# A minibinder against glutaredoxin-dependent peroxiredoxin

A phenylalanine on the target, glutaredoxin-dependent peroxiredoxin, lies between the two halves of this site: a largely nonpolar patch that meets the binder's helices, and a stretch of backbone that pairs with its terminal strand. All structures and binding outcomes here are computed rather than measured, and may be mistaken.

Target sequence: MPKAVTTAEFFGGRKVVLFGVPGAFTPTCSKDHLPGFVTAAAALKAKGVDEVACVAVNDAFVMGAWGESVGAGEGVRMLADGSAAFTKAAGLDQDLSEGGMGVRSQRYSMVVEDGVVKVLNVEPARGLTCSRADNILSLL

Starting binder: SNHVSPEERRMIEKMKRILLMMIKMVEKMLKENAGDDEKRRPLKKIKTMLMMMLINLAQRIIDIEIA

Folding the sequences together gives this model.
Amino acid sequence: MPKAVTTAEFFGGRKVVLFGVPGAFTPTCSKDHLPGFVTAAAALKAKGVDEVACVAVNDAFVMGAWGESVGAGEGVRMLADGSAAFTKAAGLDQDLSEGGMGVRSQRYSMVVEDGVVKVLNVEPARGLTCSRADNILSLL
Amino acid sequence: SNHVSPEERRMIEKMKRILLMMIKMVEKMLKENAGDDEKRRPLKKIKTMLMMMLINLAQRIIDIEIA
């Protein structure tokens, strides 16, 4: 069931790989981005990552169902930013209203160590390049 | 922890607004220098640095939900 957490509870004292996607169940997110991190999760954890997490501007029920549909399991924690509060505050939002999706997240990956962002890869255009799991793996 | 005083929260919000304004300024400069990789390269690095600073501030005052 959905559970609200503070930033201290989630990021504090840990090394977290967080990736953001424009939306649950959308093509690139479902076929490539999330599965790539699911596949890489064990390798990332072997390199000292405590949590691998996906965030999107979707409610927690949608994120939960999506995680199950792609087999995220214990490898990737699904996070819901349903009101876009974190995404907007971080400047990582984009307006996808023309596609009927409203305000959504940009596509990115980041490494957060004890609450401090150490690596940030934001996609410069539509597509999946710098924010892929293998890129984060190569940097650790 | 995420326990910030009202004064600290006000300062964080002000700093966030400044960082967002600076990011928008860099984005404008990137648009003005379309096709000029030499000028765009340092601007992209500056933008990334500013975004990392903004994210570090934002996480101090925002909650998220575990699905």

That phenylalanine is target F86. Every mutation is in the binder, and each variant is compared with the parent, meaning the best design so far. Only an improvement replaces the parent.

## The strand tip and the helix faces

The first variant has I to Y at position 66, where isoleucine rests on target V5 and R77 and pairs with the K3 backbone. Against the parent, its predicted binding is judged worse. No reliable pose emerges, so crowding by the larger ring is only a guess.

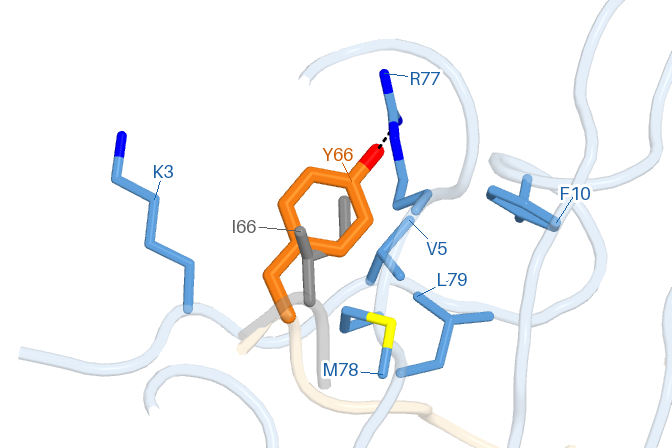
I to Y at position 66 near target K3, V5 and R77, with the old side chain gray, the new one orange and target residues blue. In every panel, a dashed line is a polar contact in that particular model; the text follows the consensus of the predictions, so the two can differ.

M to K at position 52 replaces a helix 2 residue lying against target V117, K118 and L120. If tested, it is expected to come out level with the parent. Lysine still touches V117 and L120 and hydrogen-bonds to the K118 backbone, so its long stem may stand in for methionine.

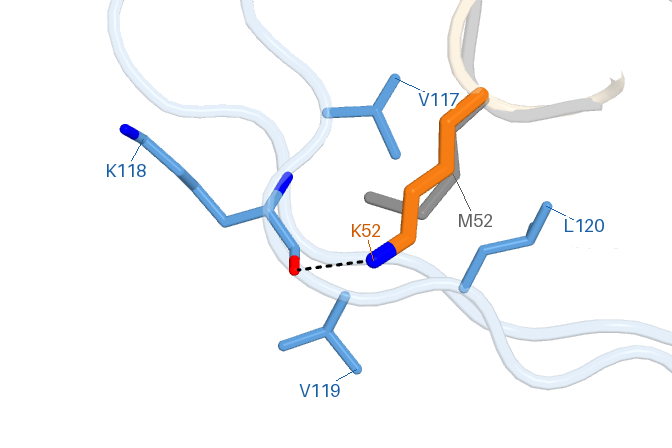
M to K at position 52, beside target V117, K118 and L120.

K to M at position 16 alters the helix 1 contact with target A89. The affinity prediction is an improvement, and this variant becomes the parent. Methionine touches the same alanine, whose methyl group probably suits an uncharged neighbour better.

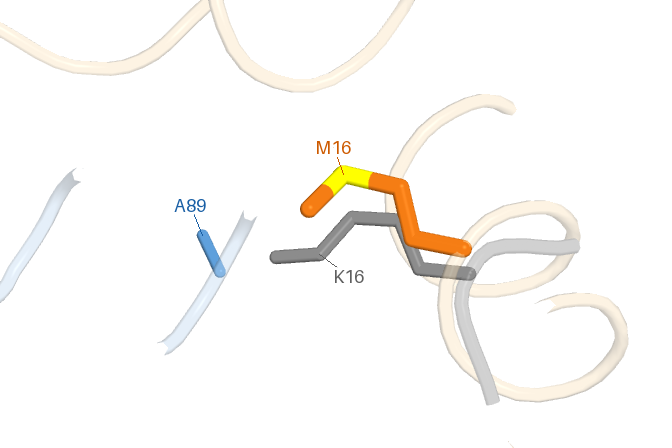
K to M at position 16, beside target A89.

M to I at position 51 changes a helix 2 residue that leans on target L92. Binding drops, per the model. Isoleucine touches target L92 and L120, but nearby contacts shift: binder I55 trades target L92 for F86, and binder N56 stops packing against target V117. Branching here may disturb how the helix sits.

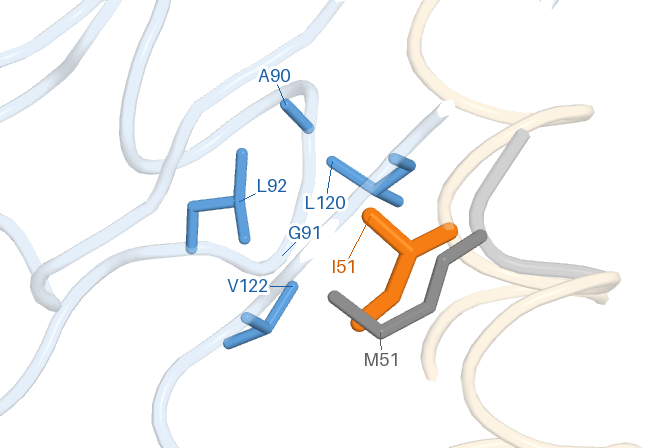
M to I at position 51, near target L92 and L120.

## The paired strand and the helix flanks

The next variant combines I to Y at position 61 with I to W at position 66. The former isoleucine grazes target T7, while the latter meets V5, R77 and L79. Modelled binding is judged worse than the parent's. Tyrosine finds no lasting contact, tryptophan keeps the old ones, and binder A67 loses target A60. Bulk at 66 may again be unwelcome, though either mutation could be responsible.

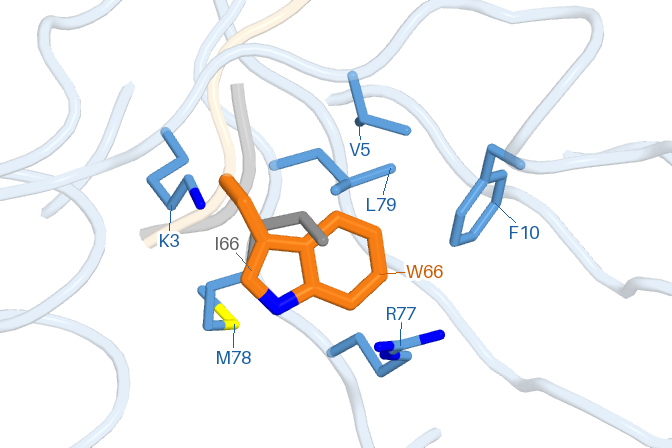
I to W at position 66, near target V5, R77 and L79.

N to T at position 56 replaces a helix 2 asparagine that touches target V117 and hydrogen-bonds to its backbone. The variant is predicted to come out ahead, and it becomes the parent. Threonine keeps the bond and rests against target V116, probably helped by having a methyl group beside its hydroxyl.

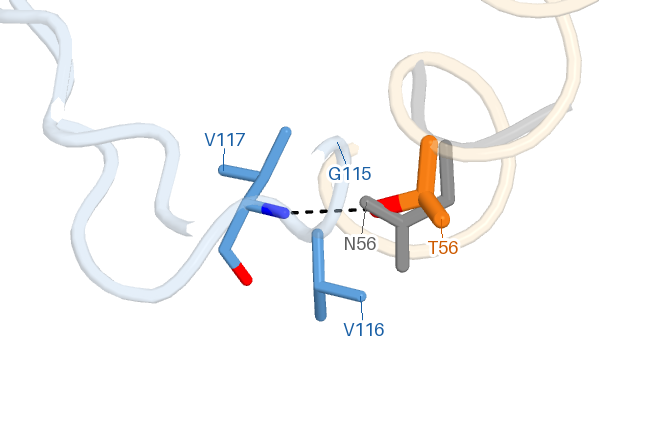
N to T at position 56, beside target V116 and V117.

T to N at position 56 comes with E to R at position 65. Threonine has the contacts just described, and the strand glutamate touches target A60 and pairs with the A80 backbone. Predicted affinity shows a steep decline from the parent. Asparagine gives up target V116, arginine moves from A60 to A4 and the P2 backbone, and binder I66 loses target R77. The reversal likely explains part of the cost, and arginine may add to it.

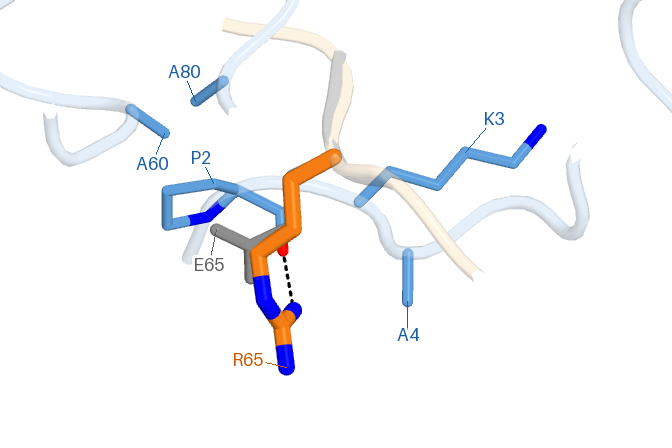
E to R at position 65, among target P2, A4, A60 and A80.

L to I at position 20 alters a helix 1 residue that only brushes target G91. Modelled binding holds steady. Isoleucine makes no persistent contact, suggesting that neither isomer contributes much.

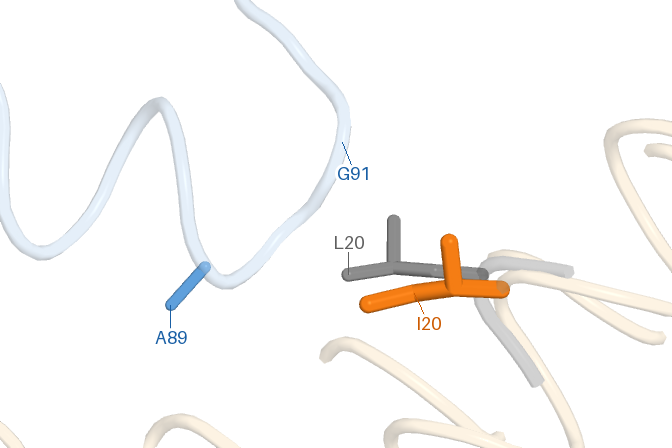
L to I at position 20, near target A89 and G91.

E to T at position 65 shortens the side chain lying on target A60. Computed binding is judged equivalent to the parent's. Threonine retains A60 and the A80 backbone bond while adding target P2, so the negative charge seems dispensable.

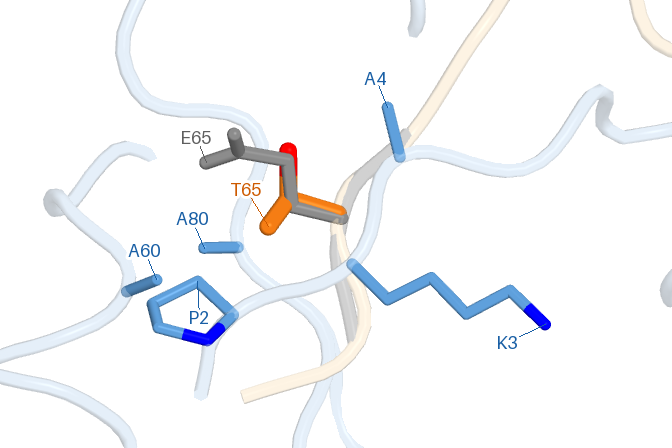
E to T at position 65, near target P2, A60 and A80.

I to V at position 64 trims a strand residue that touches target L79 and F86 and pairs with V5. It is expected to finish level with the parent. Valine keeps the pairing and F86 but exchanges L79 for target T7, apparently an even trade.

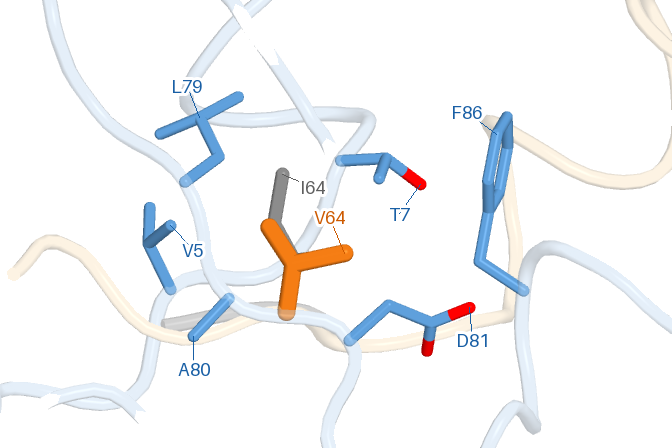
I to V at position 64, among target V5, T7, L79 and F86.

## Around target T7, F86 and A89

M to F at position 16 accompanies Q to N at position 59. Methionine touches target A89, while the helix 2 glutamine meets F11 and hydrogen-bonds with T7 and G115. The affinity prediction is a large decline. Those contacts survive and new ones form, including a backbone bond to target A8, although binder D63 loses target T6. The contacts do not explain the result, and neither mutation is isolated.

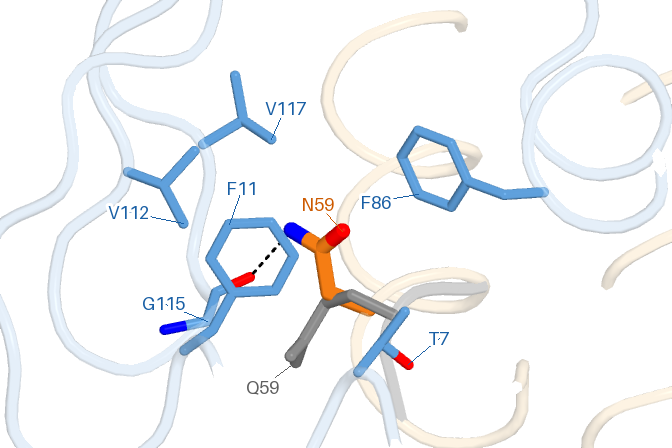
Q to N at position 59, near target T7, F11 and G115.

N to H at position 2 changes a loop residue that skims target A8. Binding is essentially unchanged in the model. Histidine settles against target A8 and E9, but these peripheral contacts seem to add little.

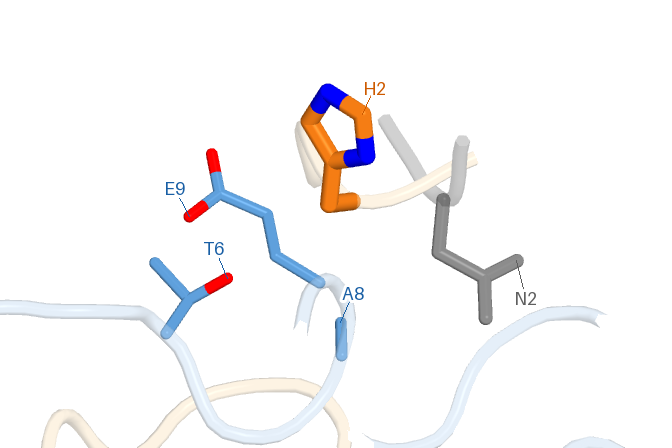
N to H at position 2, beside target T6, A8 and E9.

A to S at position 58 is paired with R to V at position 60, both in helix 2. Alanine sits against target A89, and arginine scarcely reaches T7. Predicted binding is judged far worse than the parent's. Both replacements keep those contacts, leaving the cause unclear. Burying a hydroxyl or placing valine in a helix could each be costly.

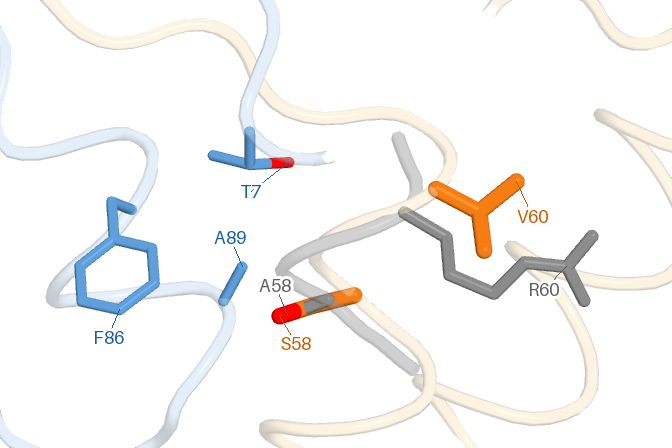
A to S at position 58 and R to V at position 60, near target T7, F86 and A89.

L to W at position 54 enlarges the helix 2 residue covering target A90. It is predicted to fall far behind the parent. The complex cannot be placed with confidence, perhaps because the indole ring needs more room than this spot offers.

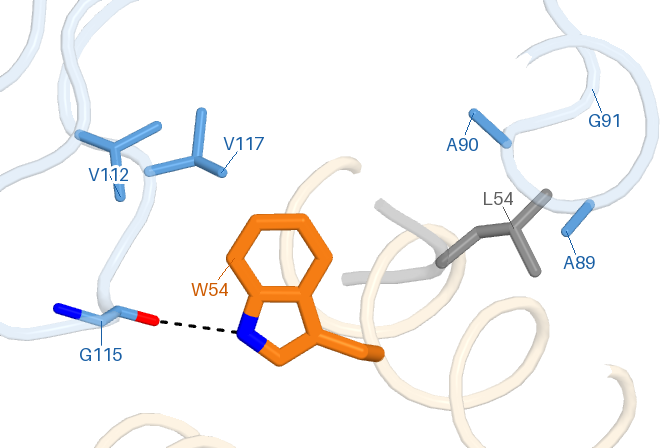
L to W at position 54, near target A89, A90 and G91.

L to K at position 20 comes with I to S at position 62. Leucine grazes target G91, while the loop isoleucine covers A85, F86 and A89 and bonds to T7 through its own backbone. Predicted affinity improves greatly, and both mutations pass into the parent. Lysine touches target A89 and hydrogen-bonds to the K88 backbone. Serine meets target T7 and F86 and adds a backbone-to-backbone bond with T7. The new bonds may outweigh lost packing, including binder M51 on target L92 and binder I64 on target F86, but neither mutation can take the credit alone.

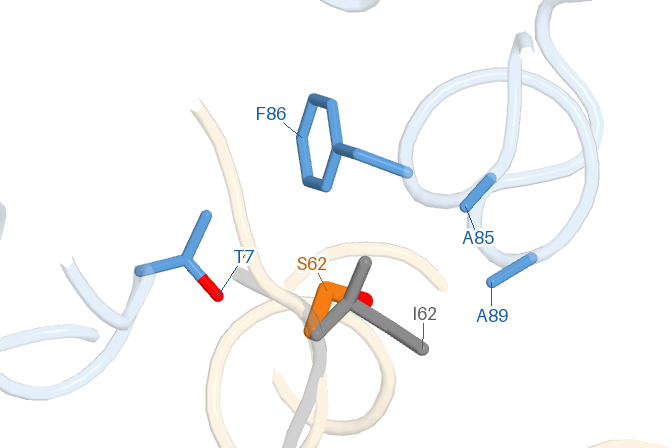
I to S at position 62, among target T7, A85, F86 and A89.

D to I at position 63 replaces a strand residue with only glancing contacts, including target V5, T6 and T7. Computed binding stays about the same. Isoleucine rests on T6 while binder I64 loses target D81, changes that may cancel.

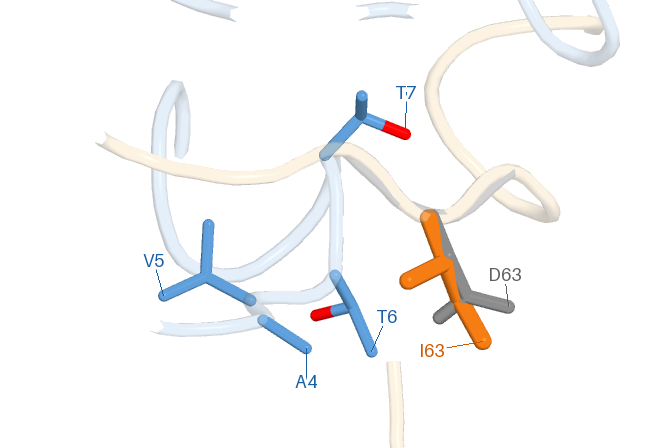
D to I at position 63, beside target V5, T6 and T7.

M to I at position 52 is combined with A to D at position 58. Methionine lies on target V117, K118 and L120, and alanine on A89 and A90. Modelled binding is judged worse than the parent's. Isoleucine loses K118, while aspartate adds target F86 and a hydrogen bond to the A90 backbone. Burying a charge may cost more than that bond returns, though position 52 could also contribute.

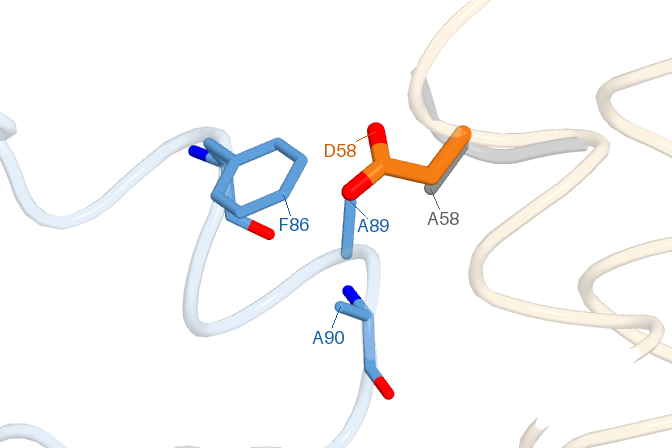
A to D at position 58, near target F86, A89 and A90.

## The whole interface

The best design carries K to M at position 16, L to K at position 20, N to T at position 56 and I to S at position 62. It is predicted to bind far better than the starting binder, and its interface is modelled with confidence.

Final binder: SNHVSPEERRMIEKMMRILKMMIKMVEKMLKENAGDDEKRRPLKKIKTMLMMMLITLAQRISDIEIA

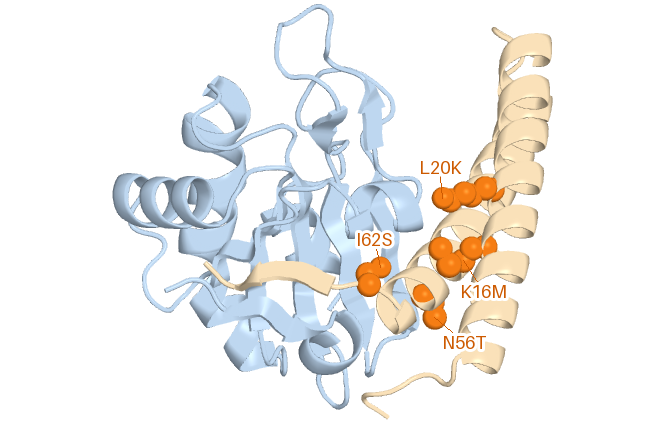
The final complex, with the target pale blue, the binder pale orange and side chains that differ from the start as orange spheres.

The predictions favor a mostly nonpolar helix 2 face, with binder L54, I55 and A58 covering the patch around target A89, A90, L92 and V117. Alongside it, they prefer methionine to lysine at 16 and threonine to asparagine at 56, and the best design keeps glutamine at 59 against target F11. Lysine at 20 and serine at 62 are favored as a pair, each bonding to target backbone.

Binder residues 64 to 67 hold the other half of the site through backbone pairing, with medium-sized aliphatic side chains at 64 and 66. Positions 2 and 63 tolerate the substitutions tried, as do 52 for lysine and 65 for threonine.

The predictions argue against large aromatics at 54 and 66 and isoleucine at 51. Polar residues at 58, asparagine at 59, phenylalanine at 16, valine at 60, tyrosine at 61 and arginine at 65 also warrant caution, though that evidence comes only from paired mutations.